# Designing a minibinder against a bacterial octanoyltransferase

Our target is a bacterial octanoyltransferase: MSDSVRIKWFERPSAYEPIWQAMRDFTEQRGPETADEIWLVEHTPVYTQGQAGKPEHLLNPGGIPVVQTDRGGQITYHGPGQLMVYCLFDLRRVGLYVKEYVRLLEEAVIACLTHFGVEGACCKPGAPGVYVPQGVASQDLAKISALGIKIRNGRSYHGLALNIGMDLSPFSGINPCGYEGLQTTDMRSQGVVVPMDEVAQYLSNYLSQAMALRLQAAAA

Our starting binder is: MREEMIDYLKSQVEYVKNSDDYDEDEFKDYLDYYLLMYGVFPSEDIDFESLDDDVLEFLVQQVKEFFE

Co-folded model of the target and the binder:
């Protein structure tokens, strides 16, 4: 078993469905000694509907394809300028419960946003994801990162999406939490312009280090 | 059938509780995550009788995948 997570970039942009099939294949075929992997992906435009998704939350997809998936959560959008960090981890091997895993992903994104100068990133109880306040009058939060995972036999796939600098208008074609006015944002809208490669390097390093520490603790 | 799904879920909770092979806390945490996705707030004991049929069907599948 390798102690290090293998990190892979896929061709940019990539279609959603072949990457999703590859994640399922990896998860099905991996054994106890298979190294964990992090896949870094930027997709062509697509709406993905999670297992909790409802048809009424798809408002107006326009010409963007809609794919029914097996990830957790409801409907969301992926497209150019959004970084996907797919985490193919054996959670049982490192003793990581699902709640702790979700928190790890949120903490990685918050640390990343803070590092690059986005202020005020936070979580919402009961709503996995990372949010930023919308100005000084802010009861209102905007989602900057969506989390959706699938776990099979203690093995995760899917992961997180971080909005770096993208066309946000496709989010107007969906209503993923069942209420109007859920806002989305990206790092560029928060005043931060940073190359996707630098964001990806930070996130993959953070998660790789966290997994290595947990593997060491589980072995002790 | 709804009753069969509930009986299965209850039996698997009991199986894990008495198992040397599986972690009861891991199993509960796993179920809580998937229930939260359907807007079901985590509780100490899951009330399967209160869940809609589509949530029960979903949970049955997730329980099978926990063991696979």
């Amino acid at each position: 078993m390798s102690d290090s997570v293998r990190i892979k970039w896929f061709e940019r942009p990539s279609a959603y469905e072949p990457i999703w099939q590859a994640m399922r294949d990896f998860t099905e075929q991996r054994g106890p000694e298979t190294a964990d992997e992090i896949w870094l992906v930027e997709h062509t435009p697509v709406y993905t509907q999670g297992q909790a998704g409802k048809p009424e939350h798809l408002l107006n997809p326009g010409g963007i394809p809609v794919v029914q998936t097996d990830r957790g959560g409801q409907i969301t959008y992926h497209g150019p300028g959004q970084l996907m960090v797919y985490c193919l981890f054996d959670l049982r091997r490192v003793g990581l419960y699902v709640k702790e895993y979700v928190r790890l992903l949120e903490e990685a994104v918050i640390a990343c946003l803070t590092h690059f100068g986005v202020e005020g990133a936070c979580c919402k109880p009961g709503a996995p994801g990372v949010y930023v306040p919308q100005g000084v009058a802010s009861q209102d939060l905007a989602k900057i990162s969506a989390l959706g995972i699938k776990i099979r036999n203690g093995r995760s796939y899917h992961g997180l999406a971080l909005n770096i600098g993208m066309d946000l208008s496709p989010f107007s074609g969906i209503n993923p939490c069942g209420y109007e006015g859920l806002q989305t944002t990206d790092m560029r809208s928060q005043g931060v312009v940073v190359p996707m490669d630098e964001v990806a390097q930070y996130l993959s390093n953070y998660l790789s280090q966290a997994m290595a520490l947990r593997l060491q603790a589980a072995a002790a | 059938m709804r009753e069969e799904m509930i009986d299965y879920l209850k039996s698997q909770v009991e199986y894990v509780k008495n198992s040397d092979d599986y972690d009861e806390d891991e199993f509960k945490d796993y179920l809580d995550y998937y229930l939260l996705m359907y807007g079901v707030f985590p509780s100490e004991d899951i009330d399967f009788e209160s869940l809609d049929d589509d949530v029960l069907e979903f949970l049955v599948q997730q329980v099978k995948e926990f063991f696979e």

Every structure and binding outcome that follows is computed by a model rather than measured.

## Trial 1: Y38D and Q62R

Relative to the incumbent, our starting binder, Y38D with Q62R makes the predicted interaction neither stronger nor weaker. The binder gives up hydrogen bonds from Tyr38 to the target's Gln51 backbone and from Gln62 to its Lys150. Asp38 only grazes the target's Ala52, and Arg62 finds no lasting partner. The binder also docks differently, so we cannot conclude that those bonds are dispensable. We keep the incumbent.

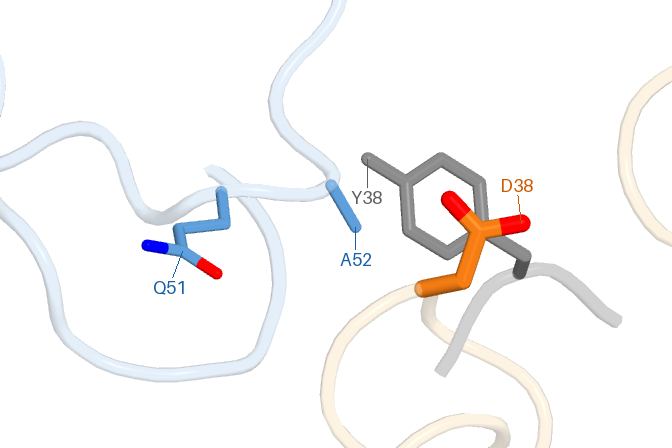
Y38D beside the target's Gln51 and Ala52, with the old side chain gray, the new one orange and target residues blue. In every panel, a dashed line is a polar contact in that particular model; the text follows the consensus of the predictions, so the two can differ.

## Trial 2: Y38R and F58G

Given Y38R and F58G, the model expects diminished binding. Arg38 trades the bond to the target's Gln51 for contact with Ala52, but brings its positive charge near Lys54. Gly58 has no side chain to replace the phenylalanine ring against Gln51. Repulsion and lost packing may both outweigh a new salt bridge from the binder's Asp54 to the target's Lys54. Neither substitution stays.

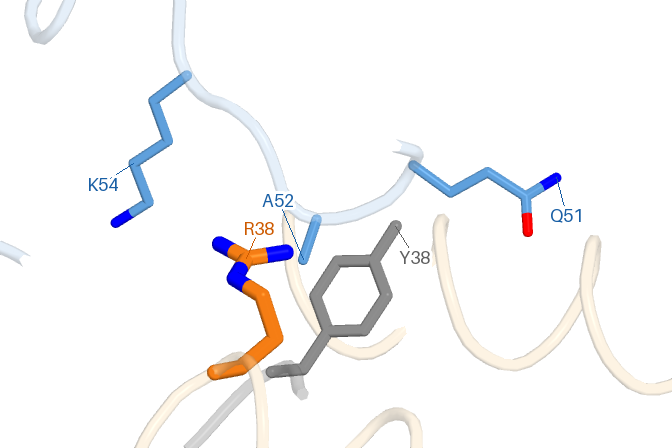
Y38R with the target's Gln51, Ala52 and Lys54.

## Trial 3: Y33L

In predicted binding, the Y33L variant is impaired. The binder's Tyr33, on helix 2, rests against a hydrophobic patch formed by the target's Val98, Val102 and Ile149. With leucine, the model cannot place the binder reliably. Hydrophobicity alone seems insufficient here, and we keep the tyrosine.

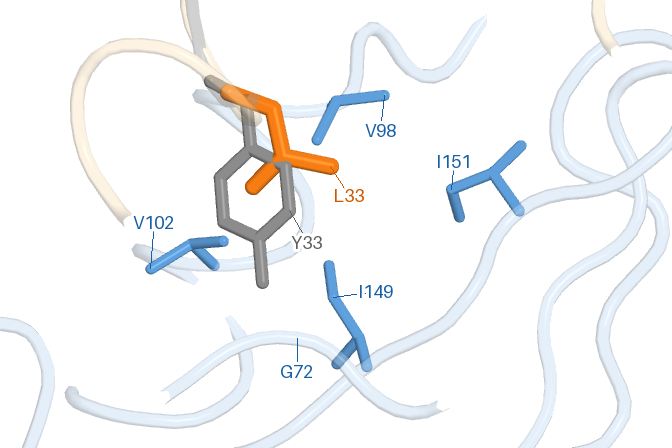
Y33L with the target's Gly72, Val98, Val102, Ile149 and Ile151.

## Trial 4: E26I and F66P

Should we adopt E26I and F66P, the target is predicted to be held more weakly. The binder's Glu26 lies against the target's Tyr97 and forms a salt bridge with Arg92, which also hydrogen-bonds to the binder's backbone at Phe66. Neither replacement maintains contact, and the binder settles into another arrangement. Isoleucine has no charge and proline can disrupt helix 3, so either could be responsible. We discard both.

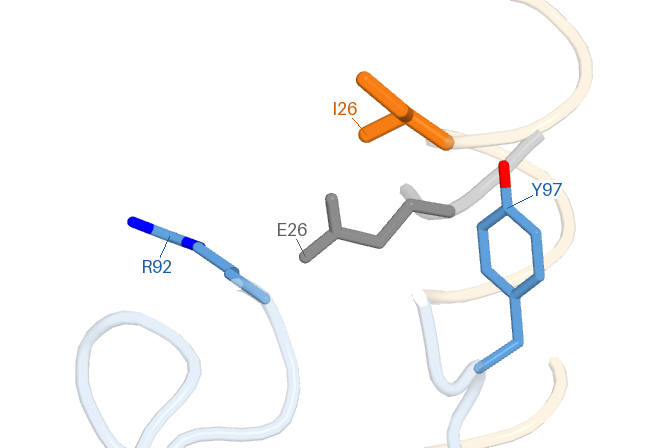
E26I with the target's Arg92 and Tyr97.

## Trial 5: D25R

For D25R, the predicted verdict is that binding is stabilized. Like the aspartate before it, the binder's Arg25 leans on the target's Tyr97, but this longer, positive side chain also forms a salt bridge with Glu100. That pairing probably explains the gain, even as backbone hydrogen bonds slip at binder positions 29, 65 and 66. This variant becomes the incumbent.

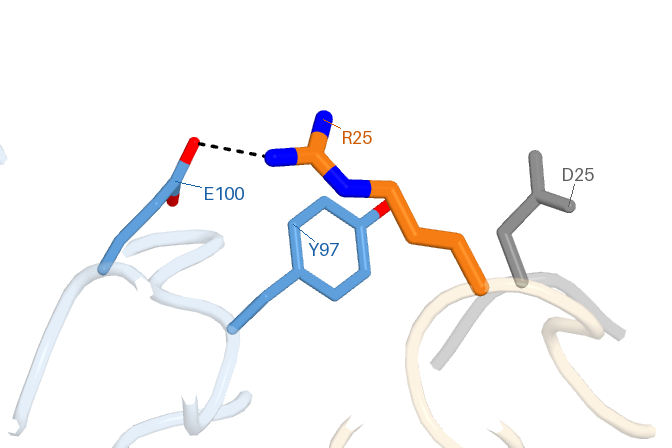
D25R with the target's Tyr97 and Glu100.

## Trial 6: Y33F

The Y33F variant, on the model's prediction, may well bind less tightly than the incumbent. Phenylalanine still covers the target's Val98, Val102 and Ile149. However, in our current incumbent Tyr33 also hydrogen-bonds to the Ile149 backbone, and phenylalanine lacks the hydroxyl for that. Since nothing else is substituted, we can infer that the hydroxyl matters. Tyr33 stays.

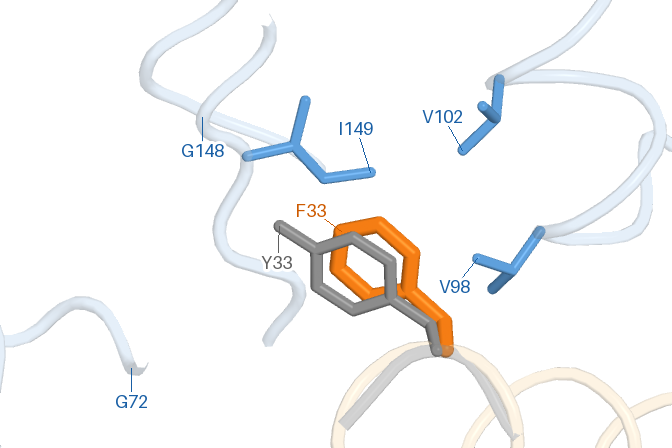
Y33F with the target's Gly72, Val98, Val102, Gly148 and Ile149.

## Trial 7: D29S and Q62E

Relative to the incumbent, D29S with Q62E leaves the modelled interaction about as strong. The binder's Asp29 sits against the target's Val98 and Lys99 and bonds to the Lys99 backbone; serine, also small and polar, bonds to the backbone of both. Glu62 turns a glancing contact with the target's Lys150 into a salt bridge, but the binder's Arg25 loses its bridge to Glu100. These changes may cancel, and the incumbent stands.

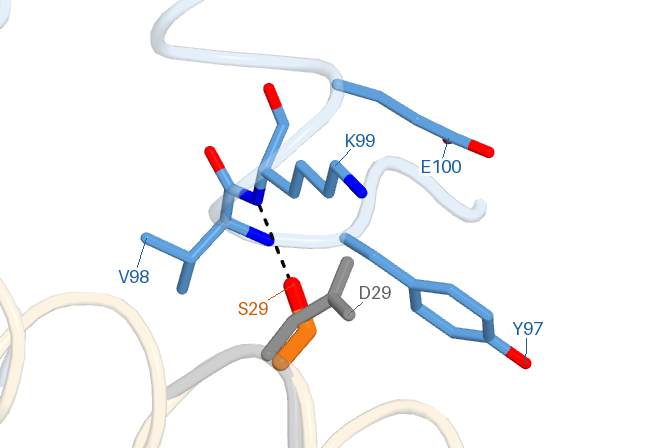
D29S with the target's Tyr97, Val98, Lys99 and Glu100.

## Trial 8: R25D and D32Y

Given R25D and D32Y, we expect diminished binding. Restoring aspartate at binder position 25 preserves contact with the target's Tyr97 but removes the bridge to Glu100. Position 32 has no persistent target contact as either aspartate or tyrosine. With trial 5 in mind, the reversal is the likelier cause, though the tyrosine could contribute. We take neither.

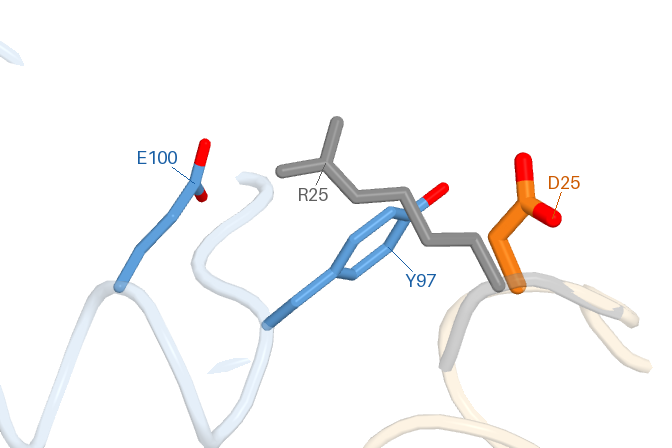
R25D with the target's Tyr97 and Glu100.

## Trial 9: E26D and Y30Q

As for binding, the variant with E26D and Y30Q is predicted to be impaired. The binder's Asp26 keeps the negative charge but is a carbon shorter, and it loses the bridge to the target's Arg92 while only brushing Tyr97. Gln30 gives up the tyrosine's contact with the target's Ile151. The binder moves somewhat, and its Asp23 lets go of Tyr97. Reach may matter at position 26, but we cannot separate the substitutions, and both are dropped.

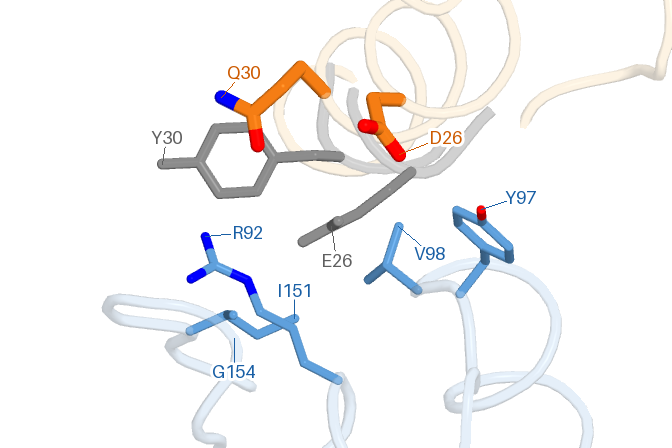
E26D and Y30Q with the target's Arg92, Tyr97, Val98, Ile151 and Gly154.

## Trial 10: D29I and F66L

Should we adopt D29I and F66L, the model expects a far weaker hold on the target. It finds no dependable placement, so we can reason only from the old contacts. The binder's Phe66 merely skims the target's Arg92, whereas Asp29 bonds to the Lys99 backbone. Isoleucine's side chain cannot make that bond, as serine's can, which makes D29I the stronger suspect without proving it. We keep the incumbent.

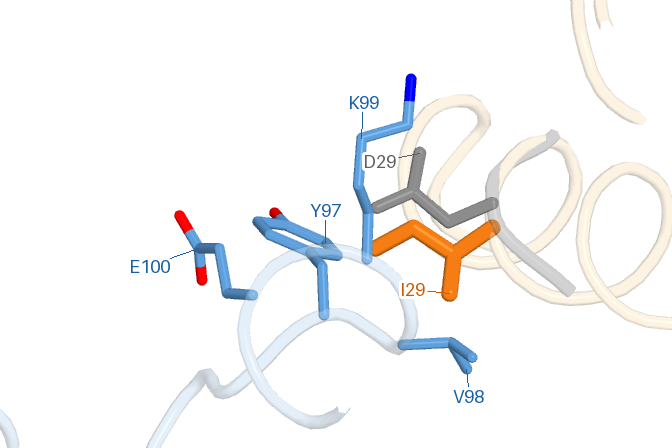
D29I, with the variant laid onto the earlier design's pose, beside the target's Tyr97, Val98, Lys99 and Glu100.

## Trial 11: Y30E and L36M

For Y30E with L36M, the predicted verdict is roughly neutral for binding. The binder's Glu30 retains the tyrosine's contact with the target's Ile151 and adds Val98, so a ring seems optional here. Met36 keeps the leucine's contact with the target's Gly126 but loses Pro128. The binder's Asp29 and Asp32 gain salt bridges to Lys99, with no net benefit. Neither substitution is carried forward.

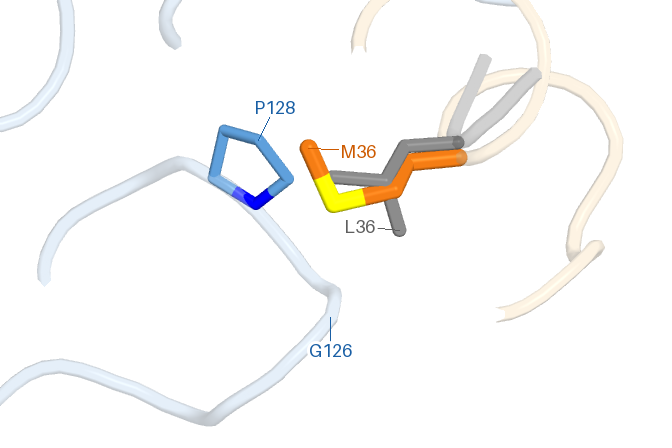
L36M with the target's Gly126 and Pro128.

## Trial 12: D32N and E65I

Taken together, D32N and E65I may well loosen binding, according to the model. Binder position 32 stays out of steady contact. On helix 3, Ile65 lies against the target's Arg152 but cannot replace the glutamate's salt bridge to Lys150, and the binder's Asp29 also loses its hold on Lys99. Each substitution removes a negative charge from a binder facing several basic residues, which could explain the decline. We discard both.

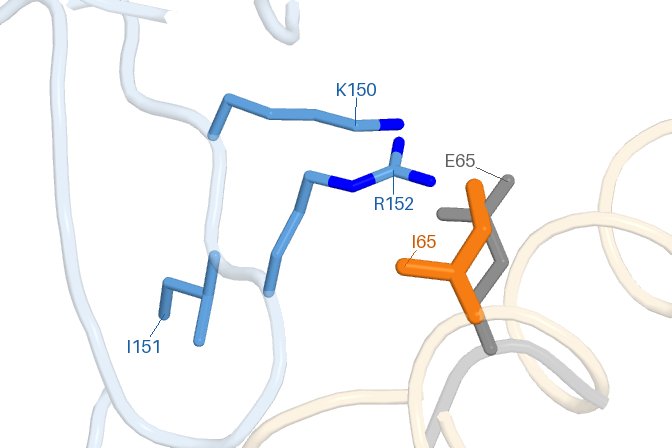
E65I with the target's Lys150, Ile151 and Arg152.

## Trial 13: Y38V and F58I

Relative to the incumbent, Y38V with F58I makes the predicted interaction stronger. The binder's Val38 touches the target's Ala52, as Tyr38 does by this stage. Ile58 meets Ala52 too, whereas the phenylalanine lay against Gln51, and the binder's Gln62 gains a hydrogen bond to Gln51. Compact hydrophobic side chains may fit this target loop better than rings, though the credit belongs to the pair. Both join Arg25 in the new incumbent.

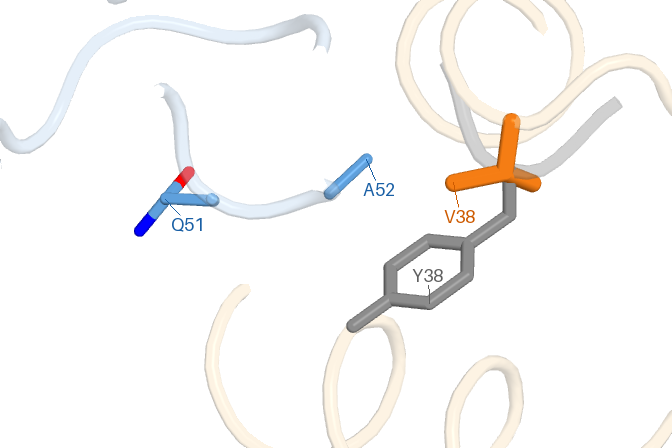
Y38V with the target's Gln51 and Ala52.

## Trial 14: R25D and Y33W

Given R25D and Y33W, the model expects greatly diminished binding. Once again, the binder loses its bridge to the target's Glu100. Trp33 still covers the target's hydrophobic patch and reaches Pro128, but forfeits the Gly72 contact and the bond to the Ile149 backbone. The binder's Met37 and Phe41 lose contacts too, perhaps displaced by the larger ring. Both substitutions plausibly contribute, and neither stays.

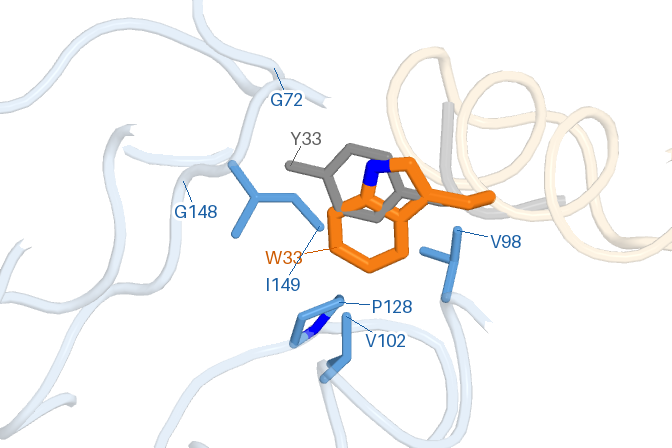
Y33W with the target's Gly72, Val98, Val102, Pro128, Gly148 and Ile149.

## Trial 15: V40I and F41I

In predicted binding, the variant with V40I and F41I is improved. Both sit in a binder loop, where position 40 makes no lasting target contact before or after. Ile41 keeps the phenylalanine's contact with the target's Gly126 but loses Pro125. Elsewhere, the binder's Asp29 gains contact with Val98 and Asp32 with Lys99, while Val38 leaves Ala52 and Lys28 nears the like-charged Lys99. These mixed changes do not clearly explain the gain. We keep both substitutions.

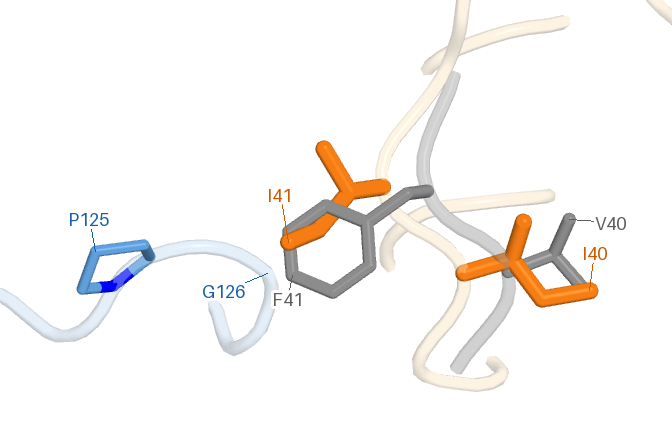
F41I and V40I with the target's Pro125 and Gly126.

## What this target wants

Our best design carries D25R, Y38V, V40I, F41I and F58I, and is predicted to bind far better than the start, with a confidently modelled interface: MREEMIDYLKSQVEYVKNSDDYDEREFKDYLDYYLLMVGIIPSEDIDFESLDDDVLEILVQQVKEFFE

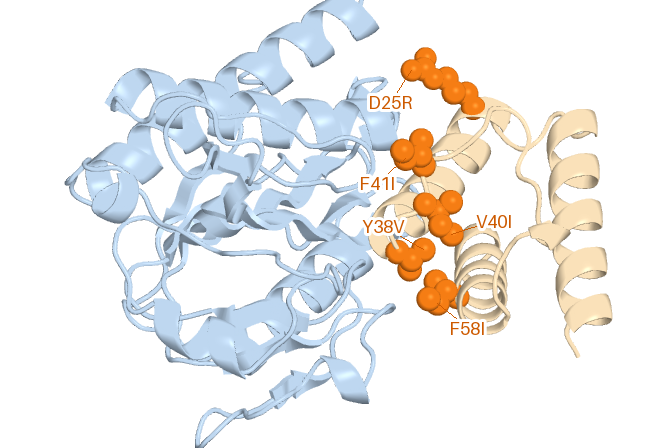
The final complex, with the target pale blue, the binder pale orange and side chains that differ from the start as orange spheres.

The predictions favor an interface carried by binder helix 2. Position 33 wants tyrosine, with its ring against the target's Val98, Val102 and Ile149 and its hydroxyl bonded to the Ile149 backbone. Position 25 wants arginine to reach the target's Glu100. With less certainty, because they are only tested in pairs, position 26 favors glutamate for the target's Arg92, and position 29 a small polar side chain for the backbone at Lys99.

Around that core, the model favors acidic residues such as the binder's Glu65 facing the target's Lys150 and Arg152. It also favors branched hydrophobic side chains at binder positions 38 and 58, near the target's Ala52, and at 40 and 41, by the Gly126 loop, each as a pair.

The predictions steer us away from leucine, phenylalanine or tryptophan at binder position 33, and from aspartate at 25. More tentatively, they discourage isoleucine in place of the acids at 26, 29 and 65, shortening Glu26, and combining a positive charge near the target's Lys54 with lost packing at binder position 58.